Q: The target is a bacterial DUF3237 domain-containing protein.

Target sequence: MKTILSVLVFLTLKTTIASTTIPKLEHLGTLEFEMAGFYLVDKYKSISDFGPGKIIFNDGGSGKVKVCNEYSDFIANDTQTIALKVTCELIMSDNTALYLEYYGRIVPDKNWGKNIESAKNLVKNDGIQNWFTGISLRTTSKKYGYLNNLLLLGKGKKLRVPSKDRKGIVSYDLFKANY

Starting binder: MLVYLPASLLSIFLRFKRWLRKFDGPSPLADMTDDEIADYFLETHPDADRDDVKLIIRFFTDNGFIERRR

A: All structures and binding outcomes here are computed, not measured.

Q: Binder L10, in the first helix, packs on target M35, F38, V161 and P162. Is L10→F predicted to give a better binder?

A: Yes, predicted better, and it becomes the incumbent. F10 keeps M35, F38 and P162 but leaves V161, while binder S8 gains a backbone hydrogen bond with target K164. The broad aromatic ring probably fills this hydrophobic patch better than leucine.

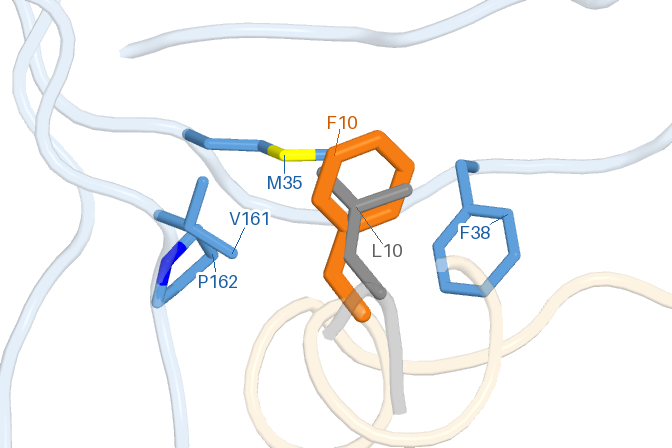
L10→F beside target M35, F38, V161 and P162, with the old side chain gray, the new one orange and target residues blue. These views use one predicted model apiece and draw its polar contacts as dashes; some don't hold up in repeat predictions, and the text doesn't count them.

Q: Next door, binder L9 only grazes target F38. Evaluate the effect of L9→A on affinity.

A: Predicted affinity decreases, so the incumbent stays. A9 packs on F38, but binder S8 and S11 lose their backbone hydrogen bonds with target K164 and P162. The smaller side chain may let the helix settle differently.

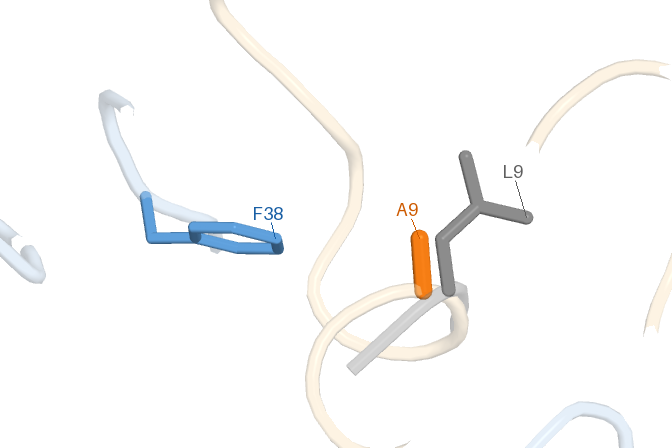
L9→A beside target F38.

Q: Binder K17 brushes target F74, R21 hydrogen-bonds to and packs on target Q80, and F59 in the third helix rests on target L40. Would K17→Q/R21→P/F59→W outcompete the incumbent?

A: No, it is predicted to lose. Q17 hydrogen-bonds to the backbone of target K43 and W59 stays on L40, but P21 has no steady contact. Proline removes the Q80 bond and can disturb a helix, though this candidate cannot separate the three edits.

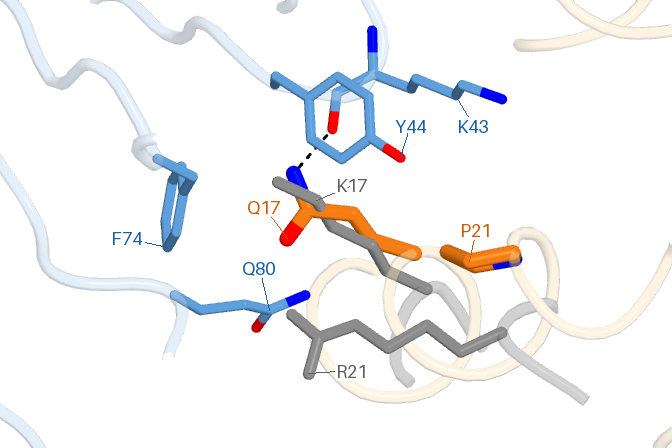
K17→Q and R21→P with target K43, Y44, F74 and Q80.

Q: Binder L2 packs on target Y39 and V41, F10 on target M35, F38 and P162, and R15 forms a salt bridge with target E117. Is L2→Y/F10→T/R15→H predicted to bind better?

A: No, predicted far worse, with no reliable placement on the target. Threonine offers much less hydrophobic surface, and histidine is shorter than arginine and mostly uncharged. Either could contribute, but new contacts cannot be read.

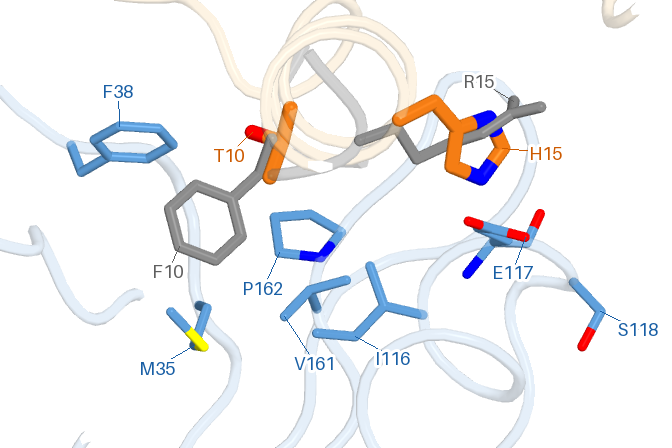
F10→T and R15→H with target M35, F38, I116, E117, V161 and P162.

Q: Binder S8 and S11 make backbone hydrogen bonds with target K164 and P162, and pack on K164 and S163, respectively. What does S8→Q/S11→T do to affinity?

A: Affinity is expected to fall, and the binding arrangement becomes uncertain. Larger side chains might crowd the helix where it runs close to this target loop, but no dependable contacts confirm that.

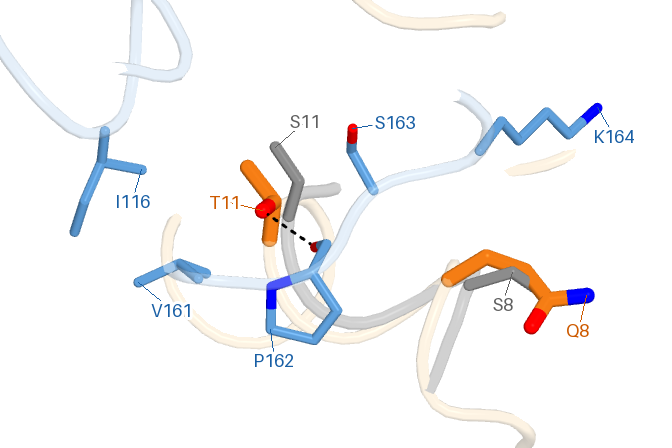
S8→Q and S11→T near target P162, S163 and K164.

Q: Binder P6 lightly touches target A36, G37 and F38, F10 sits in the patch around target M35, and N63 packs on target L40. Would P6→R/F10→V/N63→D beat the incumbent?

A: No, it is predicted to lose by a wide margin, with no trustworthy bound structure. As before, shrinking F10 accompanies a large drop. Losing a rigid proline at the helix entrance or placing a charge against L40 could also matter.

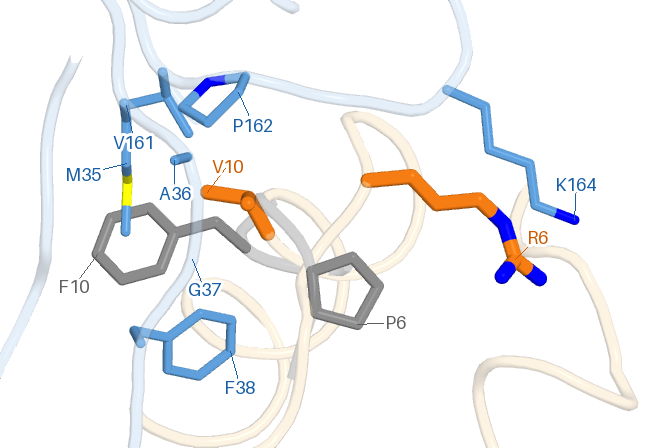
P6→R and F10→V, laid onto the earlier design's pose, with target M35, A36, G37, F38 and P162.

Q: Binder F65, in the tail, packs on target L40, D42 and K43. Is F65→Y predicted to be an improvement?

A: No, predicted worse, so F65 stays. Tyrosine keeps the packing and adds hydrogen bonds to the backbone of target V41, D42 and K43. The contacts do not explain the loss, and extra hydrogen bonds evidently need not improve a prediction.

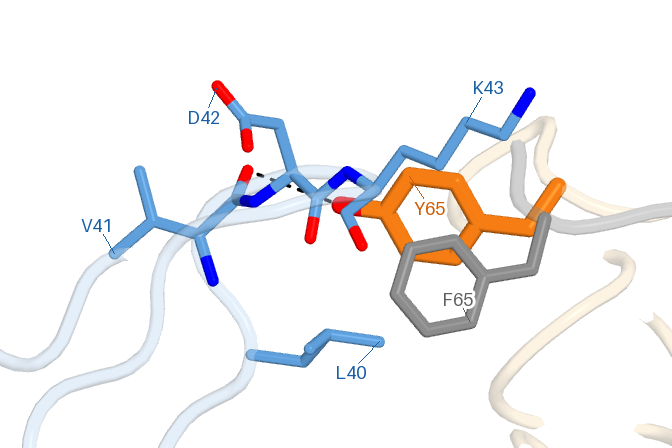
F65→Y with target L40, V41, D42 and K43.

Q: Binder L5 packs on target F38 and bonds to it backbone to backbone. D34, in the second helix, has no steady contact, and F65 lies on target L40, D42 and K43. Evaluate L5→F/D34→V/F65→Y.

A: Predicted affinity increases, and all three edits enter the incumbent. F5 keeps its F38 contacts and reaches L40, V34 stays off the interface, and Y65 packs on D42 and K43. Binder F59 and F60 gain packing on target D42 and K43, respectively. Since F65→Y alone was unfavorable, the gain probably involves the other edits, perhaps the wider hydrophobic coverage of F5.

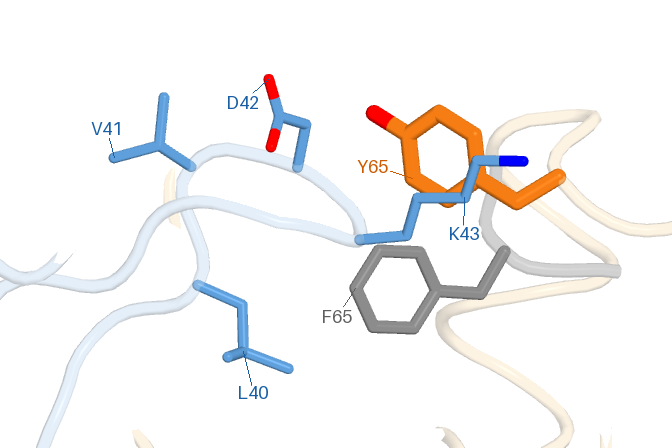
F65→Y in this candidate, with target L40, V41, D42 and K43.

Q: Binder L2 lies on target Y39 and V41, F5 on target F38 and L40, and L14 on target F74, I116 and V161. Would L2→M/F5→H/L14→N outcompete the incumbent?

A: No, it is expected to fall far behind, and its position on the target is unresolved. Histidine and asparagine put polar groups against hydrophobic surfaces, a plausible cost, though no edit is isolated.

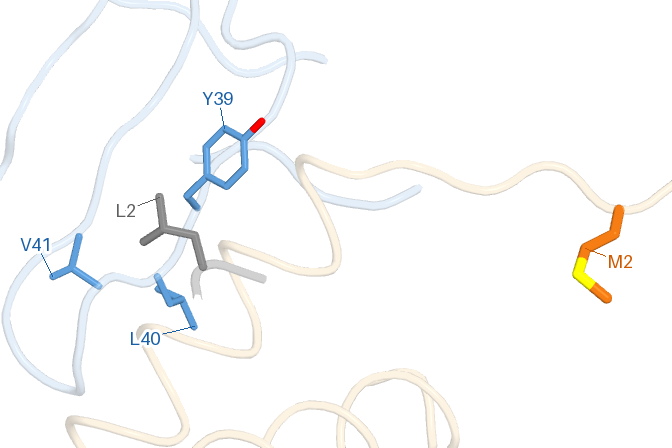
L2→M, laid onto the earlier design's pose, with target Y39, L40 and V41.

Q: Binder K17 packs on target F74, F60 on target K43, and Y65 on target D42 and K43. Is K17→H/F60→V/Y65→K predicted to be the better binder?

A: No, predicted worse. H17 bonds to the K43 backbone and packs on target Y44 and F74, but V60 makes only glancing contact and K65 nothing steady. Binder R18 also loses a salt bridge with target E117. Removing the aromatic cover around K43 may outweigh what histidine adds.

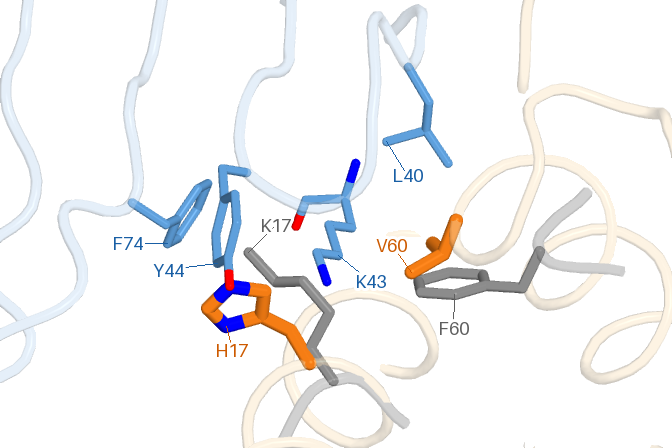
K17→H and F60→V with target L40, K43, Y44 and F74.

Q: Binder P6 skims target A36, G37 and F38. A7 packs on target M35, A36 and P162, with a backbone hydrogen bond to A36, and L9 packs on F38. How does P6→L/A7→N/L9→F affect affinity?

A: Predicted affinity drops sharply, and no convincing complex emerges. Alanine appears to occupy a snug, largely nonpolar spot where asparagine may not fit, although the other edits could share the blame.

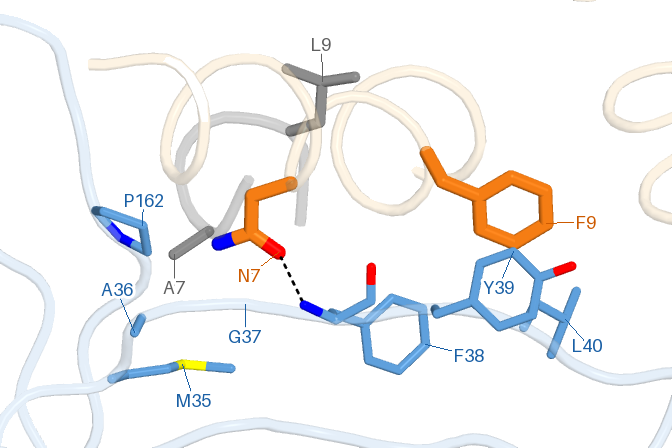
A7→N and L9→F with target M35, A36, F38 and P162.

Q: Binder Y4 packs on target G37, F38 and Y39 and hydrogen-bonds to target D49. K17 touches target F74, and F59 target L40 and D42. Would Y4→R/K17→Q/F59→W outcompete the incumbent?

A: Yes, it is predicted to, and it takes over. R4 forms a salt bridge with D49, bonds to the backbone of target A36 and packs on Y39. Q17 bonds to the target K43 backbone and packs on Y44 and F74, while W59 extends to target V41. Charge pairing and broader packing could both help. The last two edits also appeared in a losing candidate, so their value may depend on context.

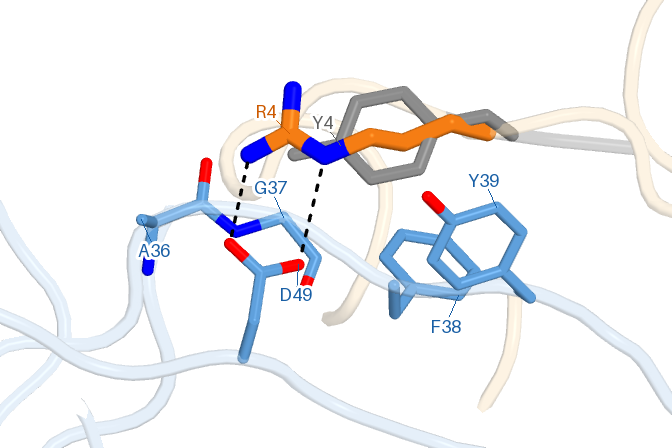
Y4→R with target A36, G37, F38, Y39 and D49.

Q: Binder L2 now packs only on target Y39, and E67 in the tail has no lasting contact. Is L2→R/E67→N predicted to bind better?

A: Yes, predicted better, and both edits are kept. R2 still packs on Y39, N67 stays off the interface, and binder S11 regains its backbone bond with target P162. Arginine can lie along an aromatic ring, and the binder becomes more positive, but the contacts do not show which edit helps.

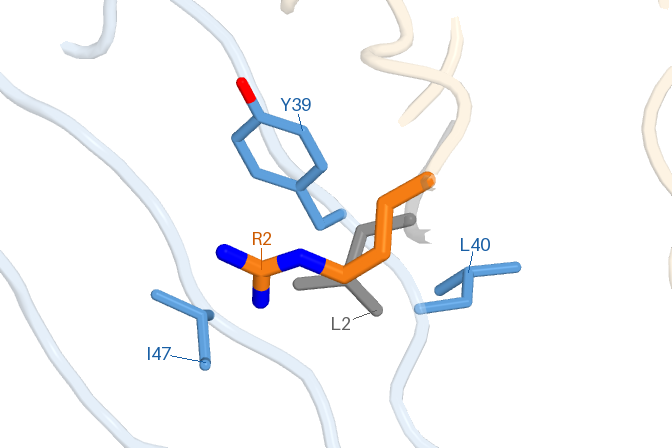
L2→R with target Y39, L40 and I47.

Q: Binder L9 packs on target F38. R21 packs on target Y44, A76 and Q80 and bonds to the target F74 backbone. Evaluate the effect of L9→A/R21→P.

A: There is no discernible effect on predicted affinity, so the incumbent stays. A9 keeps F38, while P21 only brushes Y44. Binder A7 and S11 lose backbone bonds, but R15 gains a bond to the backbone of target I116, and F13 reaches target K43. These may compensate. Both edits appeared in earlier losers, yet this background seems to tolerate them.

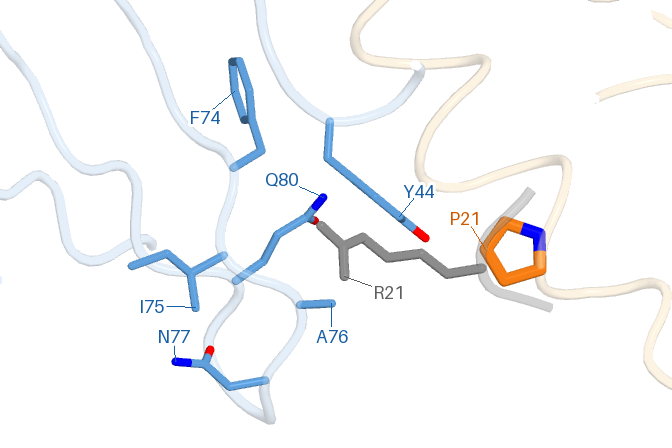
R21→P with target Y44, F74, A76 and Q80.

Q: Binder L9 rests on target F38, and Q17 bonds to the target K43 backbone while packing on Y44 and F74. Would L9→E/Q17→N beat the incumbent?

A: No, it is predicted to lose heavily. E9 still lies on F38, and the shorter N17 keeps the K43 bond but loses the aromatic contacts. Binder R15 also loses its salt bridge with target E117. A charge against a hydrophobic ring and the reduced reach at position 17 are both plausible costs.

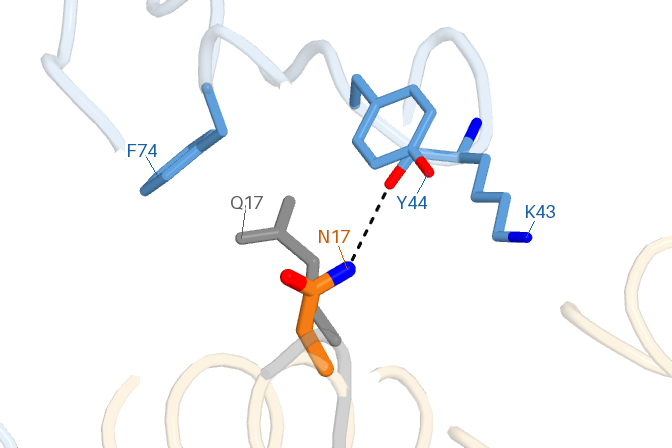
Q17→N with target K43, Y44 and F74.

Q: Binder A7 packs on target M35, A36 and P162. Its backbone bonds to A36, and that of binder S11 to P162. Is A7→G/S11→D predicted to be better?

A: No, predicted worse. Both backbone bonds survive and D11 touches target S163, but G7 loses alanine's packing. The missing methyl group and glycine's flexibility may be responsible, though the aspartate's effect is not separated.

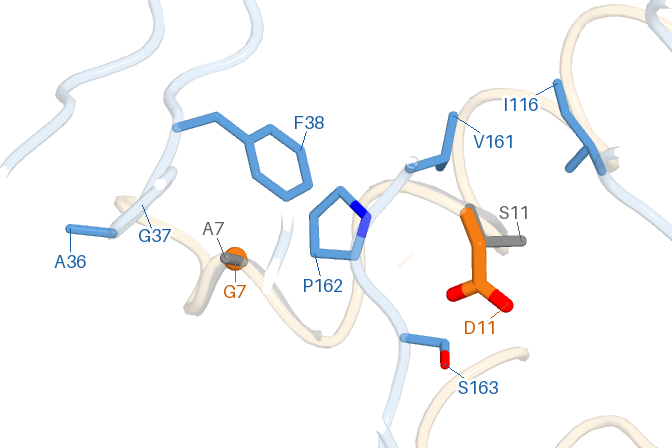
A7→G and S11→D with target A36, V161, P162 and S163.

Q: Which design is best overall?

A: The incumbent carrying L2→R/Y4→R/L5→F/L10→F/K17→Q/D34→V/F59→W/F65→Y/E67→N. It is predicted to bind far better than the start, with a confidently modelled interface.

Final binder: MRVRFPASLFSIFLRFQRWLRKFDGPSPLADMTVDEIADYFLETHPDADRDDVKLIIRWFTDNGYINRRR

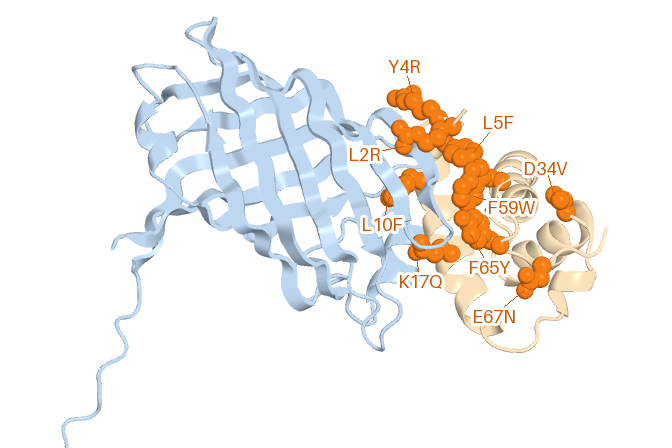
The final complex, with the target pale blue, the binder pale orange and side chains that differ from the start as orange spheres.

Q: What does this target want from a binder?

A: The predictions favor large hydrophobic side chains at binder positions 5, 10, 13 and 14, covering target M35, F38, L40, F74, V161 and P162. Phenylalanine at 10 is the only gain shown by a lone edit. They also favor small residues at binder 7, 8 and 11, where the backbone approaches target A36 and the loop from P162 to K164, and aromatics at binder 59, 60 and 65 along target L40 to K43.

Around that core, the favored design pairs charges: binder R4 with target D49, binder R15 with target E117, and binder D49 and D52 with target K164. Binder R2 lies on target Y39, and binder Q17 is long enough to bond to target K43 while touching Y44 and F74.

The predictions argue against small or polar replacements in the hydrophobic core, a negative charge at binder 9, glycine or asparagine at 7, and stripping the aromatics around target K43. Those warnings come from combined edits, so they apply less certainly to any single position.